Mutating a nanobody against a Pseudomonas DUF1652 protein

The target was a DUF1652 domain-containing protein from Pseudomonas. Its binding site was mostly helical, with small alanine, serine and threonine side chains in the middle, a hydrophobic stretch of strand alongside, and charged residues, many of them arginines, around the rim.

Target sequence: MTVNTYQAAEEAVKTLEKSFAPLRCVAEVWDYGERIRFRIFDGDDEPLLTVEEIVRKRFSQPAELQAVISTARARLRELGNVLDERSD

Starting nanobody (VHH): QVQLQESGGGLVQPGGSLRLSCAASGSTFSTIVIGWYRQDPGKGRELVALIDTDGSTDYAGSVKGRFTISRDNAKNTVYLEMSSLKPEDTAVYYCNAADIYNIDSDNGFWGQGTQVTVSS

Predicted complex (target, then binder):
Amino acid sequence: MTVNTYQAAEEAVKTLEKSFAPLRCVAEVWDYGERIRFRIFDGDDEPLLTVEEIVRKRFSQPAELQAVISTARARLRELGNVLDERSD
Amino acid sequence: QVQLQESGGGLVQPGGSLRLSCAASGSTFSTIVIGWYRQDPGKGRELVALIDTDGSTDYAGSVKGRFTISRDNAKNTVYLEMSSLKPEDTAVYYCNAADIYNIDSDNGFWGQGTQVTVSS
């Protein structure tokens, strides 16, 4: 059942990439499924925020991942961006 | 090194009200996103209410109109005012805090939890 090593990371990537609309988010898995890096870009494809490393503890638990997302959204707002409302 | 102290839980009758408090120390309060989560036995924690650094709020659909989250920056405290309580609101309630300048650190902090029980 080692397939699950990457499944949580890939699910977290999908969640992250839809969590910052209308801004574009690109997330990627590295370190054999143990880490995620994600970046959010402005309309000119310039990086607004880069989160270098989210470990399995944070991305494999829905409440922890939600806390990461909420924190990143707050930082983007502090930087002057407008975000769509969160969806459940 | 964020420390969270939760309080205000207890036993209440259906239709009753409670006010939960989450006092934070050990970090600059104005840069912290704080949320209330709850956990039923055998399930994961779920978001109940969230308050961003700018005071913007978000609520789970099941509590909209009944619960109000607020923050008092002078007291470094976030409140969850719960009204029209239902037996389904019975859970351990946890607060969570994270600093917007340390997103990629292990900076998510959880309180110890406070029990809310809604029963006759």

Numbering runs sequentially along each chain and follows no antibody scheme. All structures and binding effects were computed, and none was checked by experiment.

In the starting model, the binder's CDR2 faced target Ser70, Ala74, Arg77 and Arg86, while CDR3 reached across Thr71 and Arg75 to the strand. The binder's framework residues Tyr37 and Trp110 rested on target Ala63. Each mutant was built on the best design so far, the incumbent, and compared with it.

The first mutant was Val33Tyr/Leu50Tyr/Asp52Glu/Ser56Tyr. Binder Val33 had grazed the target helix, Leu50 lay on its Ser70, and Asp52 and Ser56 held its Arg77 by a salt bridge and a hydrogen bond, respectively. Predicted binding was greatly reduced. The complex could not be modeled reliably, perhaps because three tyrosines were too bulky for so close an approach.

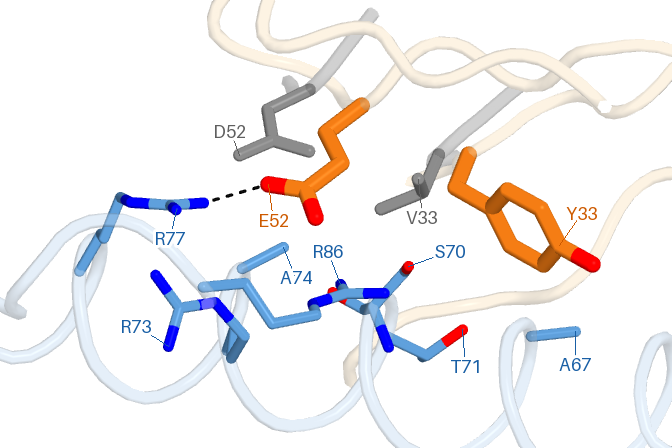
Asp52Glu and Val33Tyr near target Ser70, Thr71, Ala74 and Arg77, with old side chains gray, new ones orange and target residues blue. In every panel, a dashed line is a polar contact in that particular model; the discussion ignores those that don't recur across predictions.

Thr53Pro/Asp58Glu changed a CDR2 threonine with no stable partner and an aspartate paired with target Arg86. This was a better predicted binder and became the incumbent. Pro53 made no lasting contact, but Glu58 formed salt bridges with target Arg73, Arg77 and Arg86. The extra methylene probably helped the carboxylate reach the arginine cluster, although the proline may also have stiffened the loop.

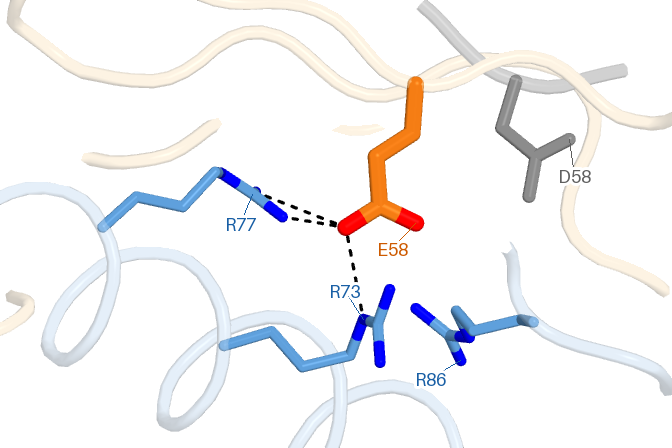
Asp58Glu with target Arg73, Arg77 and Arg86.

Next came Ser56Ala/Glu58Gln/Asn96Gln/Tyr101Arg. Binder Ser56 now had no steady contact and Asn96 only skimmed target Ala67, whereas Glu58 held the arginine cluster and Tyr101 lay on target Arg75 and hydrogen-bonded to Glu78. The combination was predicted to be deleterious. Neutral Gln58 lost the salt bridges, and Arg101 paired with Glu78 but brought positive charge beside Arg75. Either could have outweighed the new packing of Gln96 on Ala67.

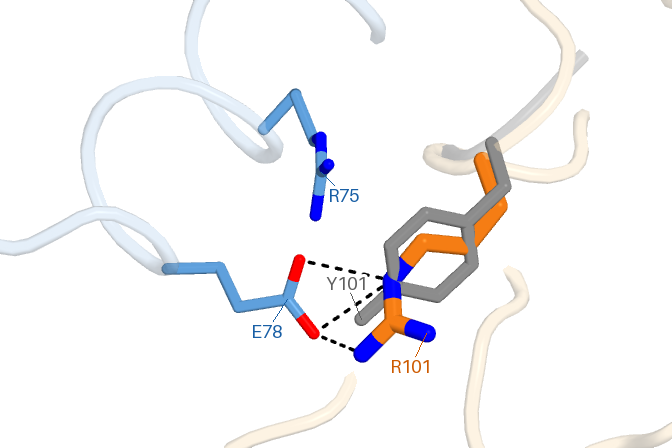
Tyr101Arg with target Arg75 and Glu78.

Asp52Ser/Tyr101Glu replaced the aspartate touching target Ala74 and Arg77 and the tyrosine spanning Arg75 and Glu78. The result was a poorer predicted binder. Both new residues made only glancing contacts. Glu101 formed no salt bridge with Arg75, suggesting that a ring tipped with a hydroxyl suited this mixed-charge patch better than a carboxylate did.

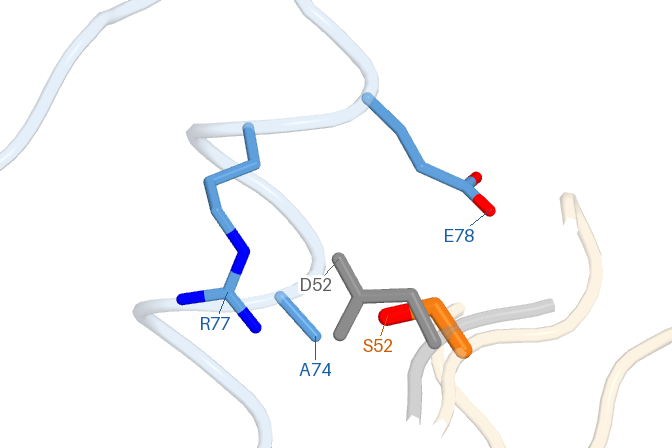
Asp52Ser with target Ala74, Arg77 and Glu78.

Ser56Val/Ala98Asn/Asp104Gly/Gly108Ser altered the unengaged Ser56 and three CDR3 residues: Ala98 on target Thr71, Asp104 against Glu53, and Gly108 at the edge of Arg58. Predicted binding improved, and all four mutations were carried forward. Val56 packed against target Arg77, Asn98 kept the Thr71 contact while hydrogen-bonding to Arg58, and Ser108 hydrogen-bonded to Glu64. Gly104 touched little, but removing an acid beside target Glu53 may have relieved repulsion. The individual contributions could not be separated.

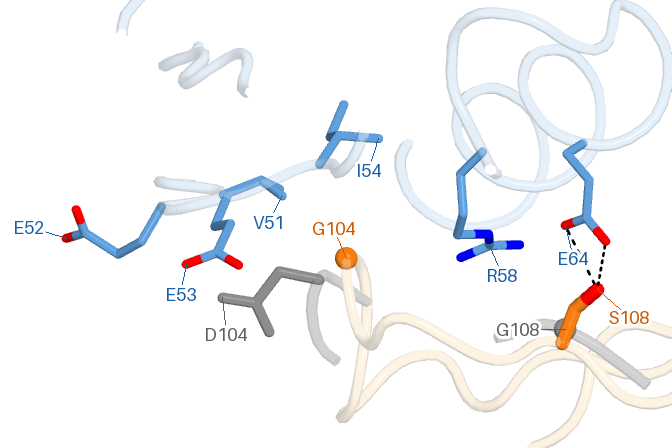
Asp104Gly and Gly108Ser with target Val51, Glu53, Arg58 and Glu64.

In Asn98Val/Tyr101Glu/Gly104Asn/Asp106Ser, the first two residues replaced had hydrogen-bonded to target Arg58 and Glu78, and the other two had only brushed the surface around Arg58. This mutant was a much poorer predicted binder. Both hydrogen bonds disappeared, as did the tyrosine's packing on Arg75. A new bond from Asn104 to the backbone of target Glu52 apparently could not compensate.

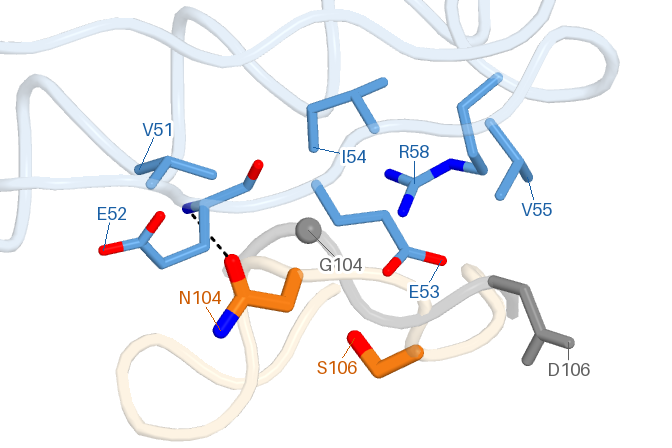
Gly104Asn and Asp106Ser with target Glu52, Glu53, Val55 and Arg58.

Asp52Ala, on its own, shortened the side chain that lay on target Ala74 and paired with Arg77. It was predicted to be beneficial, giving a new incumbent. Ala52 scarcely reached the target, but binder Asp54 took over the Arg77 salt bridge and Val33 settled on target Thr71. Binder Glu58 lost its bridge to Arg73 and gained a hydrogen bond to Gln66. Removing one acid from an acid-rich loop may have let its neighbors seat more comfortably.

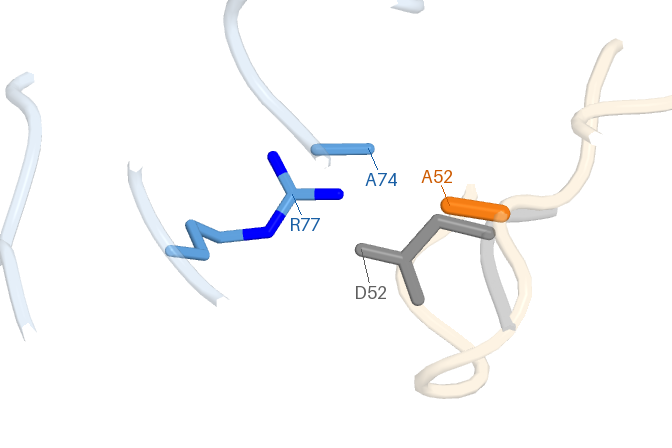
Asp52Ala with target Ala74 and Arg77.

Val33Gly/Ala52Arg/Asn98Leu/Ser108Arg changed that alanine, the valine on target Thr71, and the hydrogen-bond partners of target Arg58 and Glu64. Predicted binding was sharply reduced. With no dependable model of the complex, the cause remained uncertain, but adding two arginines against an arginine-rich site was a plausible one.

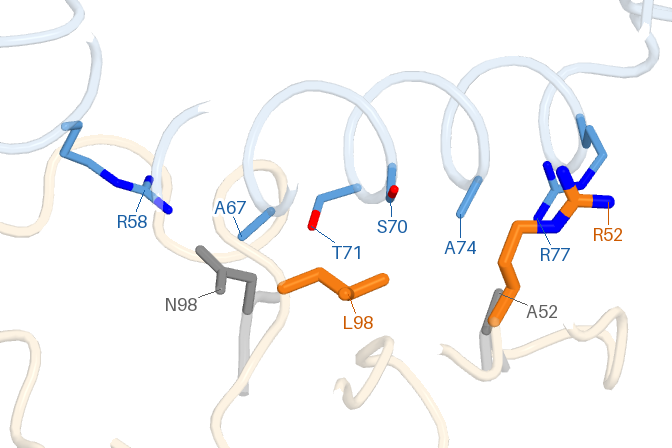
Asn98Leu and Ala52Arg laid onto the earlier design's pose, near target Arg58, Thr71, Ala74 and Arg77.

Ala52Asp/Asp54Ser/Gly104Asp/Ser105Ala put aspartates back at two lightly engaged positions, and replaced Asp54, paired with target Arg77, and Ser105, whose backbone bonded to target Arg58. These mutations were predicted to be deleterious. Asp52 reclaimed Arg77 and Ala105 made a main-chain hydrogen bond with target Glu53, but Ser54 found no partner and binder Glu58 lost its bonds to Gln66 and Ser70. Arg77 may have been better approached from position 54.

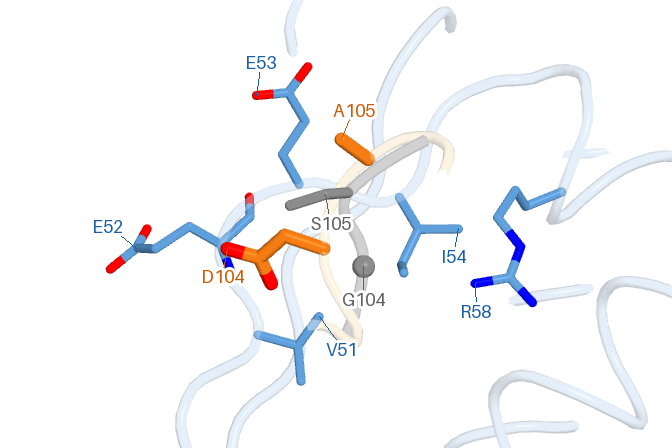
Gly104Asp and Ser105Ala with target Val51, Glu52, Glu53 and Arg58.

Asn98Gln/Ile100Tyr enlarged two CDR3 residues, the asparagine at target Arg58 and Thr71 and the isoleucine lying across Thr71, Arg75 and Glu78. Predicted binding was reduced. Yet both gained hydrogen bonds, including Gln98 to Thr71 and Tyr100 to Glu78, so the local contacts did not explain the result. Elsewhere, framework contacts shifted and binder Asp54 lost Arg77, hinting that the added bulk displaced the nanobody.

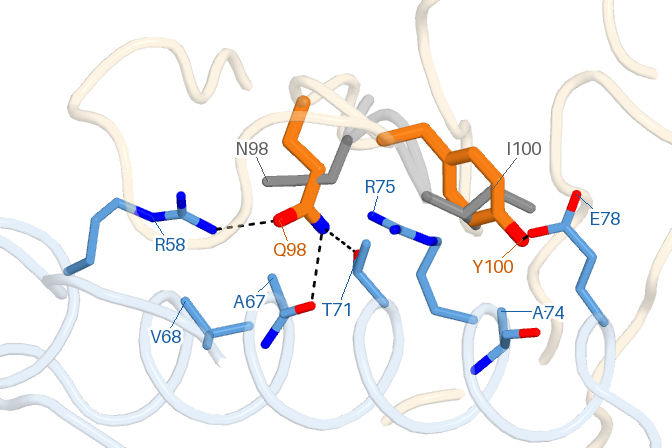
Ile100Tyr and Asn98Gln with target Arg58, Ala67, Thr71, Ala74, Arg75 and Glu78.

Asn98Arg/Ser108Lys placed basic side chains where neutral ones had hydrogen-bonded to target Arg58 and Glu64. It gave a poorer predicted binder. Both formed salt bridges with Glu64, but Arg98 sat close to target Arg58, Lys108 sat close to target Lys57, and binder Trp110 lost its own bond to Glu64. Repulsion and competition for that glutamate probably outweighed the gains.

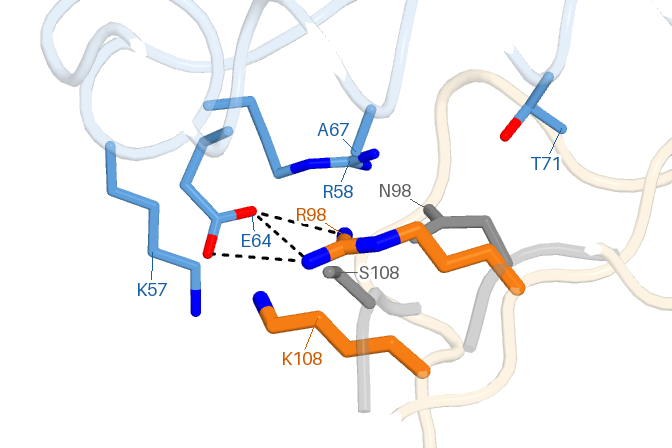
Asn98Arg and Ser108Lys with target Lys57, Arg58 and Glu64.

Asp54Glu/Glu58Thr/Asn98Glu/Ile103Met ranged across the interface. Binder Asp54 had held target Arg77, Glu58 had bonded to Gln66 and Ser70, Asn98 had bonded to Arg58, and Ile103 had nestled between the strand's Val51 and the helix. The set was predicted to be strongly deleterious. Glu54 kept its salt bridge, Glu98 gained one with target Arg58, and Met103 reached as far as Leu49. However, Thr58 lost steady contact and binder Ser108 released Glu64, and those losses were the likeliest visible causes.

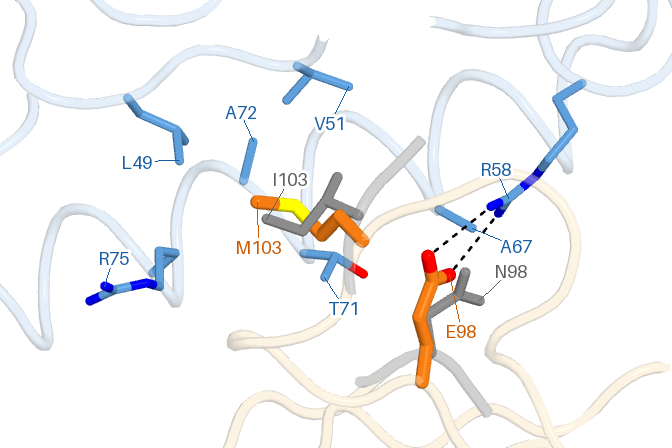
Ile103Met and Asn98Glu with target Leu49, Val51, Arg58, Thr71 and Arg75.

Pro53Ala/Ile100Ser replaced a proline with no stable target contact and the isoleucine on target Thr71, Arg75 and Glu78. A far poorer predicted binder resulted. Ser100 offered only a backbone hydrogen bond to Arg75, while binder Asp54 left Arg77 and lay near the like-charged Glu78. Lost hydrophobic packing and a looser CDR2 could both have contributed.

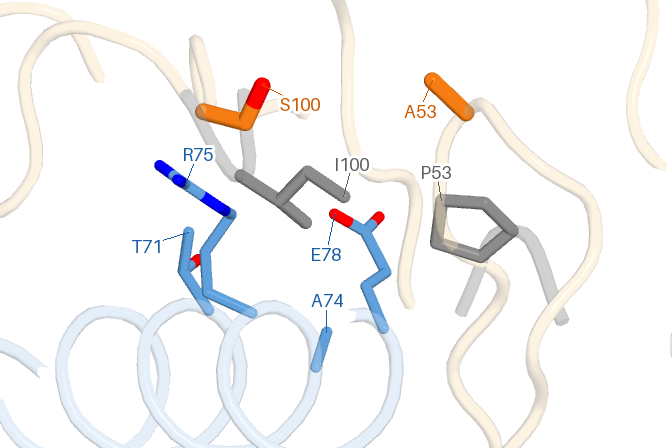
Ile100Ser and Pro53Ala with target Thr71, Ala74, Arg75 and Glu78.

Asn107Tyr changed a CDR3 residue that only grazed target Arg58. Predicted binding was essentially unchanged, and the incumbent stayed. The tyrosine made no consistent contact, presumably because this position lay at the margin of the interface.

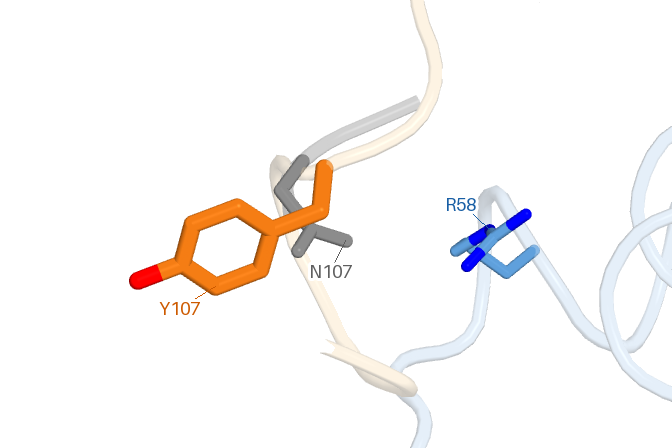
Asn107Tyr with target Arg58.

Leu50His/Ala52Phe introduced rings where the leucine rested on target Ser70 and the alanine skimmed Ala74 and Arg77. Predicted binding was severely reduced. His50 hydrogen-bonded to Ser70 and Phe52 packed along the helix, but binder Val33 lost Thr71, and binder Leu47 and Glu58 lost their contacts with Gln66. The rings seemed to make their contacts by pushing the surrounding residues out of register.

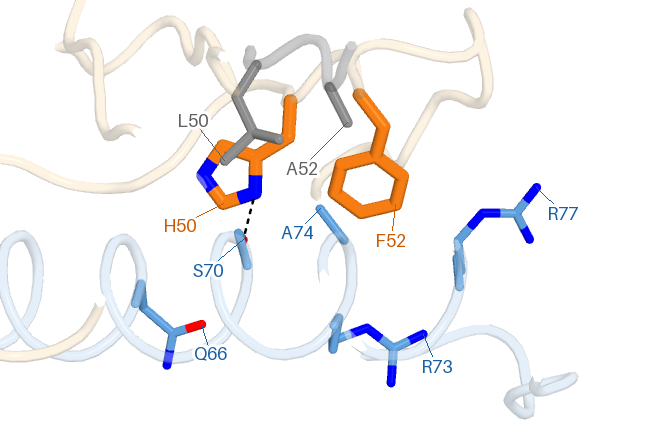
Ala52Phe and Leu50His with target Gln66, Ser70, Ala74 and Arg77.

Ile100Arg altered only the isoleucine covering target Thr71, Arg75 and Glu78. The mutation was predicted to be deleterious. Arg100 paired with Glu78 but came close to Arg75, and binder Asp54 lost Arg77. That bridge had broken in every mutant involving position 100, suggesting that the isoleucine's shape helped set the position of the whole binder.

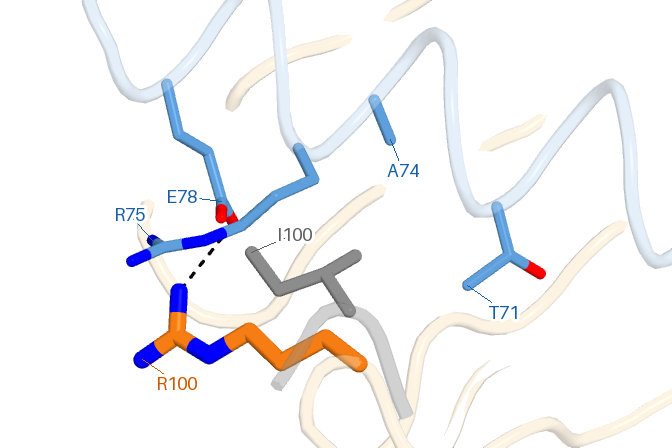
Ile100Arg with target Thr71, Ala74, Arg75 and Glu78.

The best design was therefore the incumbent established by Asp52Ala, carrying Asp52Ala/Thr53Pro/Ser56Val/Asp58Glu/Ala98Asn/Asp104Gly/Gly108Ser. It was a far better predicted binder than the starting nanobody, and its interface was modeled with confidence.

Final sequence: QVQLQESGGGLVQPGGSLRLSCAASGSTFSTIVIGWYRQDPGKGRELVALIAPDGVTEYAGSVKGRFTISRDNAKNTVYLEMSSLKPEDTAVYYCNANDIYNIGSDNSFWGQGTQVTVSS

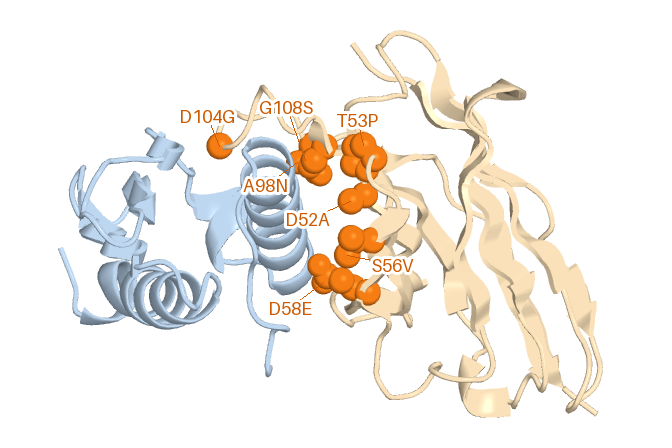
The final complex, with the target pale blue, the binder pale orange and side chains that differ from the start as orange spheres.

Overall, the predictions favored modest hydrophobic side chains against the target helix: binder Val33 on Thr71, Leu50 on Ser70, Val56 on Arg77, and Ile100 and Ile103 around Thr71 and Arg75. Framework Tyr37, Leu47 and Trp110 covered the end bearing target Ala63, Glu64 and Gln66. In CDR2, the preferred arrangement was a small alanine at 52 beside Pro53, an aspartate at 54 for target Arg77, and a glutamate at 58 long enough to reach Gln66 and Ser70. In CDR3, neutral hydrogen-bonding residues suited the mixed charges, with Asn98 at target Arg58, Tyr101 at Glu78 and Ser108 at Glu64, while Asp106 paired with Lys57. The predictions argued against bulky rings at binder positions 50 and 52, replacing Ile100 or Tyr101, and basic side chains near target Lys57, Arg58 or Arg75, although much of that evidence came from combined mutations. They generally did not favor a new local contact that came at the expense of the wider fit.